Researcher: The target is a CBS domain-containing protein from Bacillota.

Target sequence: MNVAFFLTPKSEVITLEKKFTVGQALEVMKQHKYTSLPVLDEKGRYVDTLSEGDILWHLKDHCNYSIEIIEQQSLRKIKRHYNINAISIGSSIDSIIDMASTQAYVPVVDDQNIFIGIIKRSDIIHYCMTRINNKEATMIS

Starting minibinder: SRLEAELDSLSPEERREVIDILFRLVPSPEDLFEALRQLVRGRARGRGPEFRAAAAEAARSEEPYEAYLAFFERFGLDDLAAAFEREYARRQ

Here is the predicted structure of the unmutated complex.
């Protein structure tokens, strides 16, 4: 198995910028119907992943502020409740499988931590199901 | 594609490894049983209606682990059964 086979490249992935406001992040999530997205810095390096749940808990913890004030805050102010780790493009397939067993998607970076895309657990699962079912049909017939 | 060519000739050992990877990756017990259900269904070619009926009954069971163990005792599928039982035990 080759890591690049499962890669959804950066050009096909919706991302957030570290300097976005909460309002901008919510708009991107709403428009594209995503519940979590990669956050990149100004040089395109992977920072972390922001989820709707992270924003929800931030709103709850700061309910003494108006929504308008919270929406103007930087994403840097939002506590992350889940750790979504990136992996190097040069990593072994076994390392990717291990990480995909605990993360729904795996951000992929180069040796300078530049974001190059993601690997989705669902794509690996779909590939496995397709190979197993096709092989079984061939053997039986 | 290049990857398809590499995987078209899976040996029995390689196939068992791919099944193990699949079962490890599915996130919930419900997904594990759904993956199992699909793989059992894929084994139905060349088998009679009794196999398909028993597979459907196991899939609907309120006690799916015990139902699939009984199904495997009756119909074999040793490679699939071993991989499933190994992963189910690991999650306990």
């Amino acid at each position: 198995m080759n890591v690049a086979f499962f890669l959804t490249p950066k050009s096909e992935v919706i991302t957030l910028e570290k300097k976005f406001t909460v309002g901008q992040a919510l708009e991107v999530m709403k428009q594209h119907k995503y519940t979590s997205l990669p956050v990149l810095d100004e040089k395109g390096r992977y920072v972390d992943t922001l989820s709707e749940g992270d924003i929800l808990w931030h709103l709850k913890d700061h309910c003494n502020y108006s929504i308008e004030i919270i929406e103007q805050q930087s994403l840097r102010k939002i506590k992350r409740h889940y750790n979504i780790n990136a992996i190097s493009i040069g990593s072994s397939i076994d390392s990717i499988i291990d990480m995909a067993s605990t993360q729904a998607y795996v951000p992929v970076v180069d040796d300078q931590n530049i974001f190059i895309g993601i690997i989705k657990r669902s794509d690996i699962i779909h590939y496995c199901m397709t190979r197993i079912n096709n092989k079984e049909a061939t053997m039986i017939s | 594609s290049r990857l398809e060519a590499e995987l078209d000739s899976l040996s029995p050992e390689e196939r068992r490894e791919v099944i193990d990877i699949l079962f490890r990756l599915v996130p919930s017990p419900e997904d594990l049983f759904e993956a199992l259900r699909q793989l059992v269904r894929g084994r139905a070619r060349g088998r009679g209606p009794e196999f398909r009926a028993a597979a459907a009954e196991a899939a609907r069971s309120e006690e799916p682990y015990e139902a699939y163990l009984a199904f495997f005792e009756r119909f074999g599928l040793d490679d699939l059964a071993a991989a499933f039982e190994r992963e189910y035990a690991r999650r306990q």

All structures and binding effects here are computed estimates that experiments would have to confirm.

The first trial changes binder Arg15 to Ile, Gly42 to Ile and Arg45 to Lys. Arg15 has no stable contact, while Gly42 and Arg45 graze target Asn133 and Ala137 respectively. Is my colleague right to expect weaker binding?

Modeller: Yes, according to the prediction. The variant has no reliable placement on the target, so the starting design remains the incumbent. Ile may be awkward where Gly allowed a flexible backbone, but the edits cannot be separated.

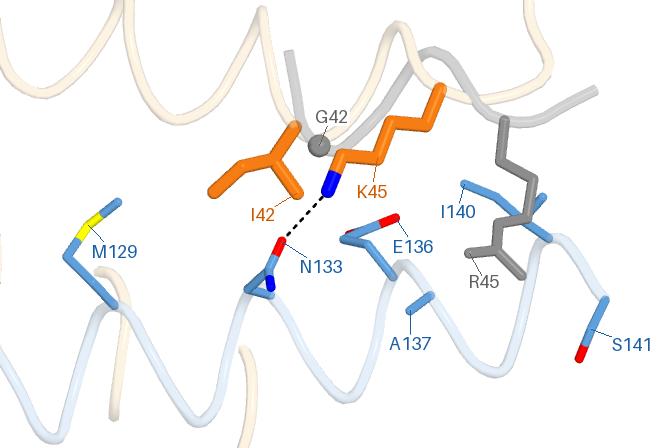
Binder Arg45 to Lys and Gly42 to Ile near target Asn133, Glu136 and Ala137, with old side chains gray, new ones orange and target residues blue. Dashes in these pictures mark polar contacts in a single prediction; a bond that most other predictions lack is treated as absent in the text.

Researcher: Binder Leu3 rests against target Phe5 and Tyr127, Ile19 against Ile132, and Leu39 against Met129 and Ile132. How do Leu3 to Met, Ile19 to Met and Leu39 to Lys alter the interaction?

Modeller: They diminish it in the prediction, and the binding mode becomes uncertain. Putting a charged Lys against hydrophobic side chains is one plausible cause.

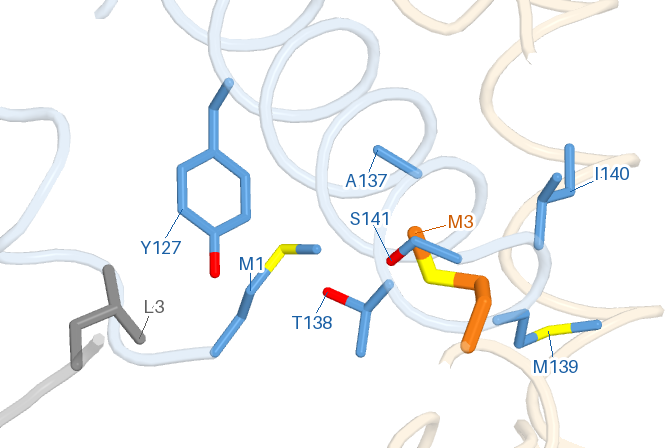
Binder Leu3 to Met, superposed near target Met1 and Tyr127.

Researcher: Neither Arg15 nor Arg43 of the binder keeps a hold on the target. Would Arg15 to Gln with Arg43 to Ile disrupt binding?

Modeller: Yes, predicted binding weakens, with no dependable docked structure. The old contacts don't explain why.

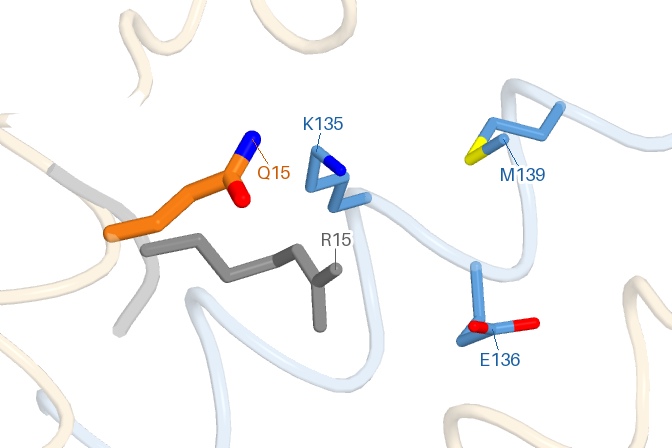
Binder Arg15 to Gln near target Lys135, Glu136 and Met139.

Researcher: Leu7, in the binder's opening loop, lies against target Tyr127 and Arg131. Is Leu7 to Lys harmful or helpful?

Modeller: Helpful, the prediction says, and this becomes the incumbent. Yet Lys7 only brushes target Arg131, and binder Leu3 lets go of target Phe5. The contacts leave the gain unexplained, though Lys may suit an exposed loop position better.

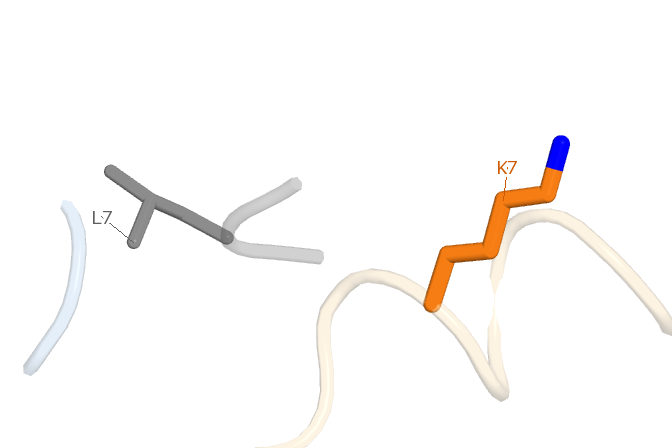
Binder Leu7 to Lys in superposition, with no target residue near enough to draw.

Researcher: In this incumbent, binder Arg15 hydrogen-bonds to the backbone of target Ile132, and binder Ile19 leans on the same residue. My colleague expects Arg15 to Leu with Ile19 to Thr to bind more poorly. Do you agree?

Modeller: No, predicted binding is comparable, and the incumbent stays. Leu15 now lies against target Ile132 while Thr19 hardly reaches it, so one hydrophobic contact may stand in for the other.

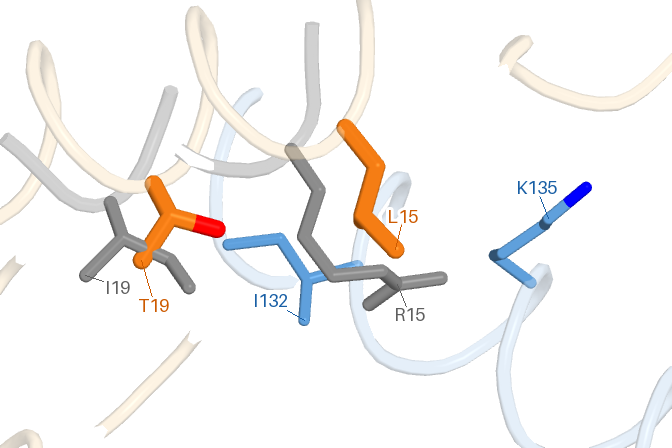
Binder Arg15 to Leu and Ile19 to Thr near target Ile132 and Lys135.

Researcher: Binder Ala5 has no lasting contact, Leu10 sits against target Arg131, and Ala35 skims target Met129. What do Ala5 to Gly, Leu10 to Asn and Ala35 to Ser do?

Modeller: They weaken the computed interaction and leave the binder's position unresolved. Asn may be a poor partner for the aliphatic stem of target Arg131, and Gly could loosen the loop.

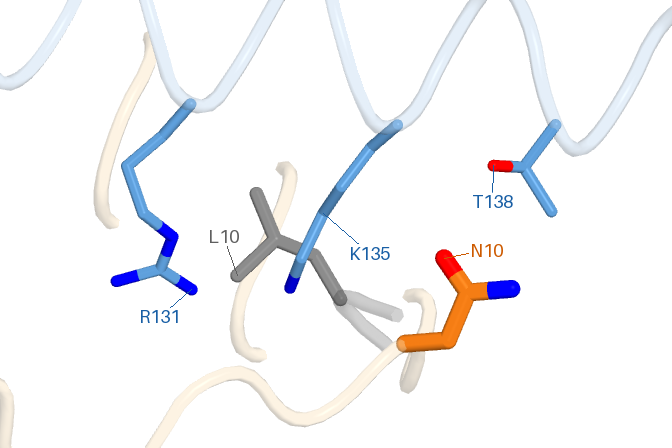
Binder Leu10 to Asn near target Arg131, Lys135 and Thr138.

Researcher: In the binder's first helix, Arg15 bonds to target Ile132, Val18 contacts Cys128 and Ile132, and Leu25 nestles among Ile97, Ala100, Ser101, Ile124 and Ile125. Would Arg15 to Phe, Val18 to Met and Leu25 to Ser disrupt binding?

Modeller: Yes, severely in the prediction, and no trustworthy complex emerges. I suspect that small, polar Ser leaves a largely hydrophobic pocket unfilled, though the other edits may contribute.

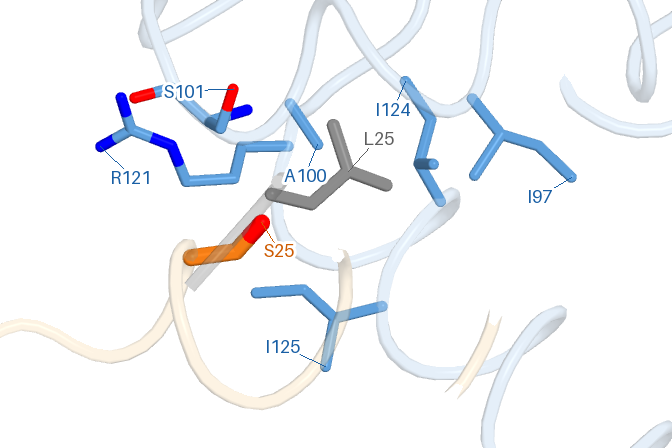
Binder Leu25 to Ser among target Ile97, Ala100, Ile124 and Ile125.

Researcher: Binder Leu3 is now free of the target, Val18 contacts target Cys128 and Ile132, and Ile21 contacts Ile97 and Cys128. Are Leu3 to Phe, Val18 to Arg and Ile21 to Trp harmful or helpful?

Modeller: Helpful, as modelled, and all are carried forward. The binder shifts on the target. Phe3 meets target Phe5, Phe6, Asp123, His126 and Tyr127. Arg18 hydrogen-bonds to target Tyr127 and lies along it and Ile132. Trp21 keeps the old partners and adds target Met1, Phe6 and Ile93.

Binder Arg2 and Glu6 also gain salt bridges to target Asp123 and Arg131 respectively, and Glu6 meets target Phe5. The larger rings probably cover hydrophobic surface that was out of reach, but no edit can take sole credit.

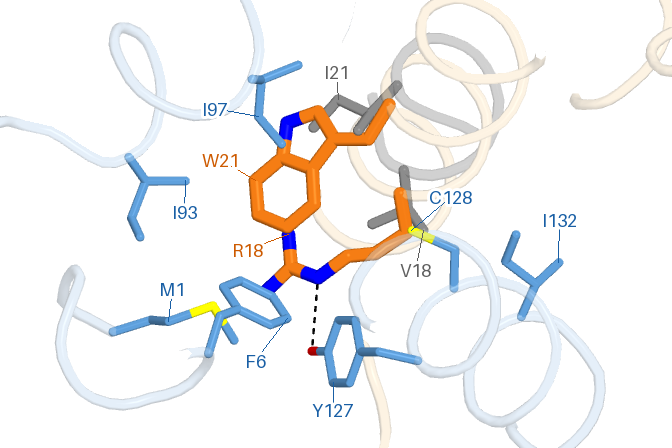
Binder Ile21 to Trp and Val18 to Arg near target Phe6, Ile93, Ile97, Tyr127 and Cys128.

Researcher: Binder Arg24 rests on target Ile97 and forms a salt bridge with Asp98, while Phe51, in the third helix, is off the interface. Is my colleague right that Arg24 to Met with Phe51 to Tyr should bind less well?

Modeller: No, it is predicted to bind more strongly and becomes the incumbent. Met24 keeps target Ile97 without the salt bridge, Tyr51 stays off the interface, and binder Arg15 loses a contact with target Lys135. A nonpolar side chain may suit Ile97 better, although Tyr51 could act through the binder's fold.

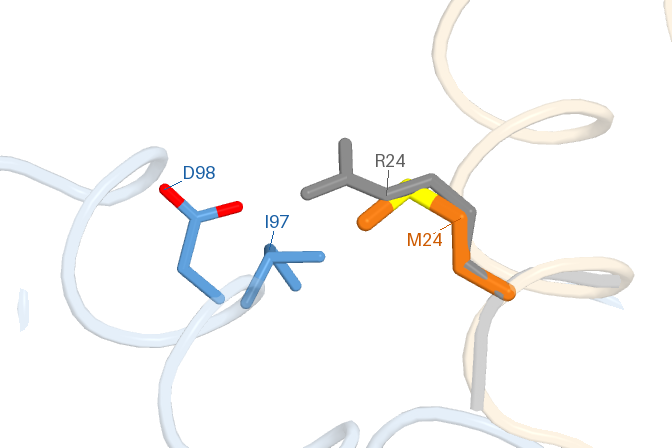
Binder Arg24 to Met beside target Ile97 and Asp98.

Researcher: Binder Phe3 lies among target Phe5, Phe6, His126 and Tyr127. Arg43 now forms a salt bridge with target Glu136, and Arg45 grazes Ile140. What is the effect of Phe3 to His, Arg43 to Gln and Arg45 to Tyr?

Modeller: The predicted interaction is diminished. His3 disengages, and binder Leu22 loses target Cys128. Gln43 hydrogen-bonds to target Asn133 and the Ile132 backbone, and Tyr45 meets Lys135, but these apparently fail to repay the lost aromatic packing and salt bridge.

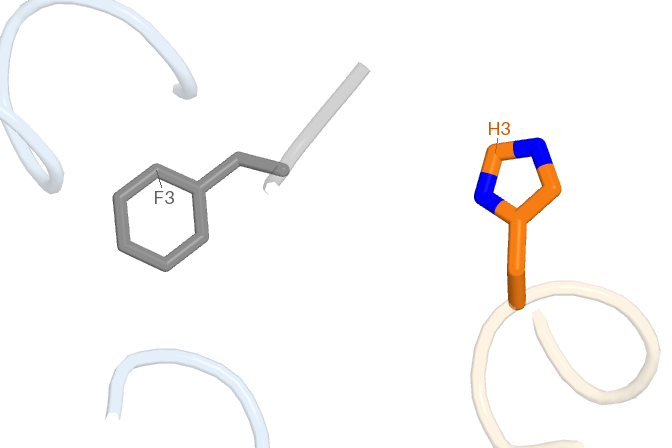
Binder Phe3 to His in superposition, with no target residue within drawing range.

Researcher: Binder Leu10 contacts target Arg131 and Lys135, with a backbone hydrogen bond to the latter. Arg18 engages target Tyr127, Cys128 and Ile132, and Leu25 fills its pocket, now including target Arg121. Would Leu10 to His, Arg18 to Gly and Leu25 to Arg disrupt binding?

Modeller: Yes, the predicted loss is large, and the docking is unreliable. Gly removes a bonding side chain and may destabilize the helix, while Arg25 would bring positive charge into a greasy pocket beside target Arg121.

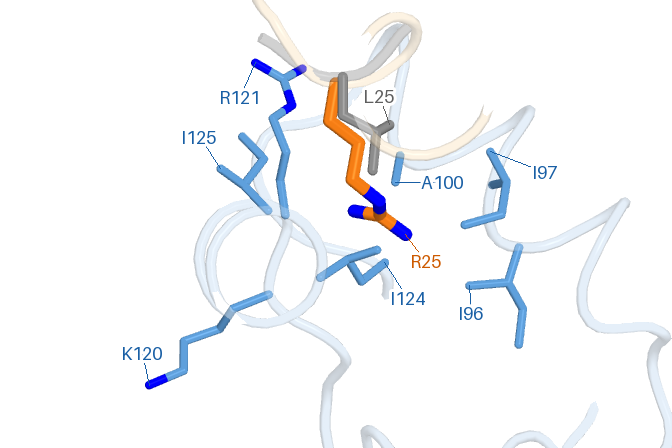
Binder Leu25 to Arg, superposed near target Ile97, Arg121, Ile124 and Ile125.

Researcher: Binder Arg15 now only skims target Ile132, Lys135 and Glu136, whereas Leu22 sits against Ile125, Cys128, Met129 and Ile132. Is Arg15 to Trp with Leu22 to Ile harmful or helpful?

Modeller: Very harmful, by the prediction. Trp15 reaches target Arg131, Ile132 and Lys135, but Ile22 retains only Cys128 and Met129. Binder Arg18 also loses target Tyr127, and binder Ile19 loses Ile132. Either Ile's different branching or Trp's bulk could unseat the helix.

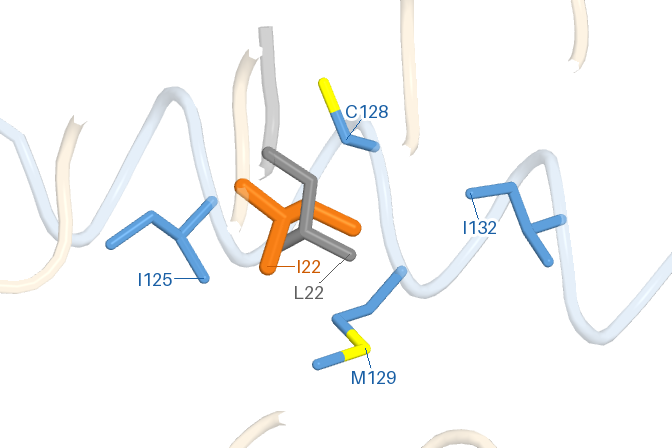
Binder Leu22 to Ile near target Ile125, Cys128, Met129 and Ile132.

Researcher: Binder Met24 rests on target Ile97. My colleague expects Met24 to His to weaken binding. What is your view?

Modeller: The prediction agrees, by a wide margin. His24 makes only glancing contact with target Ile97 and Ser101, and binder Trp21 loses target Phe6. This lone edit suggests that a rigid, polar ring fits poorly against Ile97.

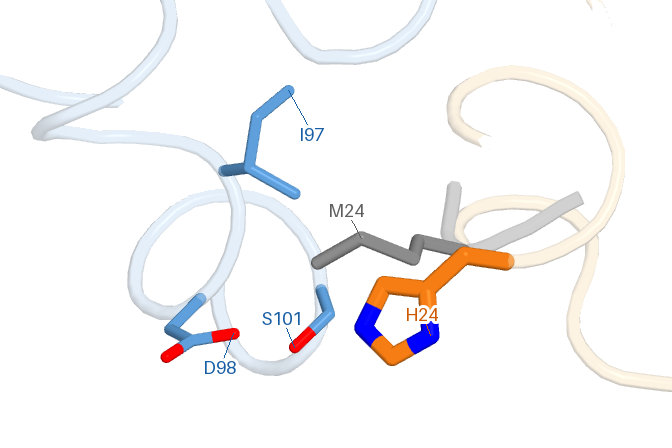
Binder Met24 to His near target Ile97, Asp98 and Ser101.

Researcher: Take binder Leu10 by target Arg131 and Lys135, Arg18 bonded to Tyr127, and Leu25 in the pocket by Ile124 and Ile125. How do Leu10 to Met, Arg18 to Phe and Leu25 to Ile change the interaction?

Modeller: They greatly diminish it in the model, leaving no credible bound arrangement. Phe cannot supply Arg's hydrogen bond, and Ile branches closer to the backbone than Leu. Hydrophobicity alone seems insufficient, though the responsible edit is unknown.

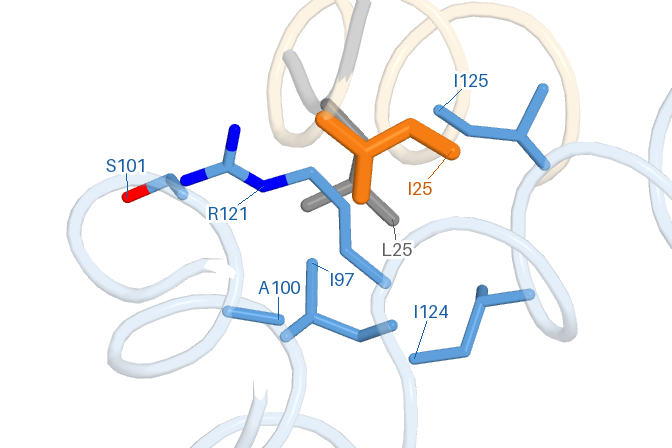
Binder Leu25 to Ile, superposed near target Ile97, Ala100, Ile124 and Ile125.

Researcher: Binder Arg15 lightly brushes target Ile132, Lys135 and Glu136. Would Arg15 to His alone disrupt binding?

Modeller: Yes, predicted binding is weaker, even though His15 settles against target Ile132. The contacts don't account for that loss.

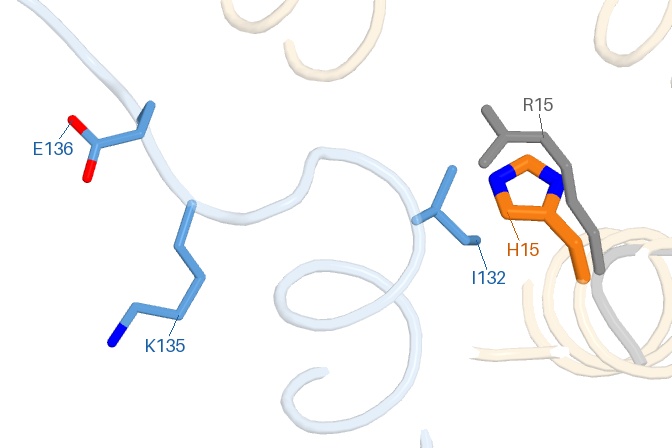
Binder Arg15 to His near target Ile132, Lys135 and Glu136.

Researcher: Binder Ser1 hydrogen-bonds to target His126, Met24 contacts Ile97, and Arg52 has no target partner. Are Ser1 to Asp, Met24 to Val and Arg52 to Glu harmful or helpful?

Modeller: Neither, in the prediction, so the incumbent stays. Asp1 keeps the bond to target His126, Val24 keeps Ile97, and Glu52 remains unpartnered. Elsewhere gains and losses seem to balance: binder Trp21 picks up target Tyr127, for example, while binder Gln38 loses Met129. Val is apparently an adequate nonpolar partner for Ile97.

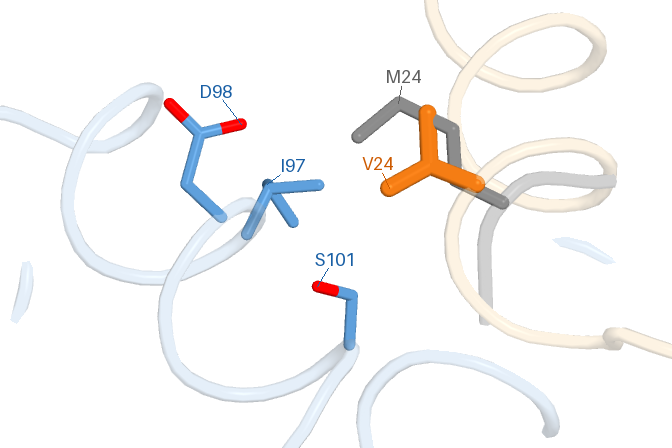
Binder Met24 to Val near target Ile97, Asp98 and Ser101.

Researcher: Binder Glu4 lies against target Thr130, while Lys7 and Arg45 just reach Arg131 and Ile140 respectively. Is my colleague right to expect poorer binding from Glu4 to Val, Lys7 to Met and Arg45 to Ile?

Modeller: Yes, far poorer as computed, with no settled binding mode. Such light contacts explain little. Hydrophobic residues may be unsuited to these loop sites, which would fit the earlier gain from Leu7 to Lys.

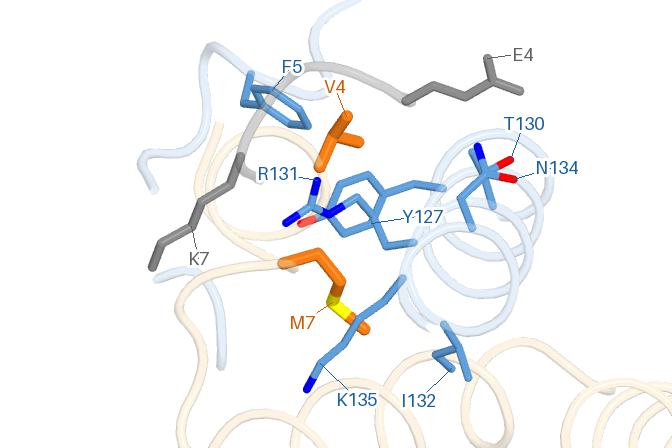
Binder Glu4 to Val and Lys7 to Met, superposed near target Tyr127, Thr130 and Arg131.

Researcher: Binder Arg2 forms a salt bridge with target Asp123, and Arg45 grazes Ile140. What do Arg2 to Met and Arg45 to Gln do to the interaction?

Modeller: They leave its predicted strength about the same, and neither is adopted. Both new residues lose touch with the target, so this salt bridge seems dispensable, perhaps because water competes for it.

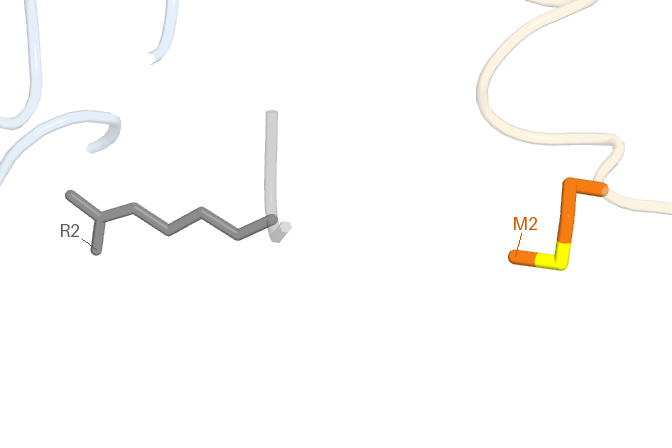
Binder Arg2 to Met in superposition, with no target residue close enough to appear.

Researcher: Binder Arg2 pairs with target Asp123 and Arg43 with Glu136, while Leu22 contacts Ile125, Cys128, Met129 and Ile132. Would Arg2 to Lys, Leu22 to Met and Arg43 to Leu disrupt binding?

Modeller: Yes, predicted binding falls. Lys2 only brushes target Phe6 and Leu7, Met22 loses Ile125 and Cys128, and Leu43 trades its salt bridge for contact with Asn133. Binder Leu80 gains target Ile132, but binder Trp21 loses Phe6. Since Arg2 seems expendable, positions 22 and 43 are the likelier causes.

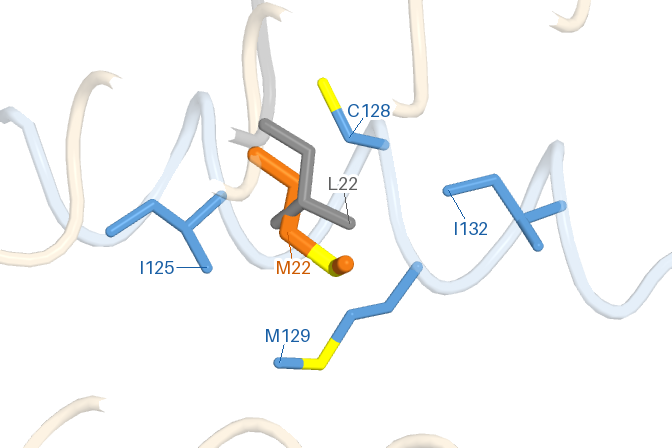
Binder Leu22 to Met near target Ile125, Cys128, Met129 and Ile132.

Researcher: Which design is best overall?

Modeller: The incumbent, carrying Leu3 to Phe, Leu7 to Lys, Val18 to Arg, Ile21 to Trp, Arg24 to Met and Phe51 to Tyr. It is predicted to bind far better than the start, with a confidently modelled interface.

Final sequence: SRFEAEKDSLSPEERRERIDWLFMLVPSPEDLFEALRQLVRGRARGRGPEYRAAAAEAARSEEPYEAYLAFFERFGLDDLAAAFEREYARRQ

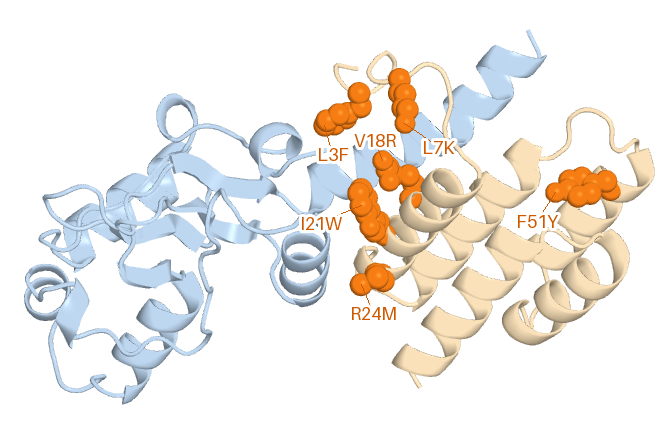
The whole final complex, with the target pale blue, the binder pale orange and side chains that differ from the start as orange spheres.

Researcher: What does this target want from a binder?

Modeller: The predictions favor a hydrophobic face on the binder's first helix: Trp21 reaching target Phe6, Ile93 and Ile97, Leu22 against Ile125, Cys128 and Met129, and Leu25 in the pocket by Ala100 and Ile124. Binder position 24 suits nonpolar Met or Val, and Leu39 adds cover over target Met129 and Ile132.

Around that core, they favor binder Phe3 among the target's aromatic rings, Arg18 bonded to target Tyr127, Leu10 by Arg131, Arg43 paired with Glu136, and Lys over Leu at binder position 7.

They disfavor His at binder position 15 or 24, each tested alone. Every variant replacing Leu22 or Leu25 also fared worse, even with Ile, though always alongside other edits. The cautious course is to preserve those side-chain shapes and avoid putting polar or charged groups in their place.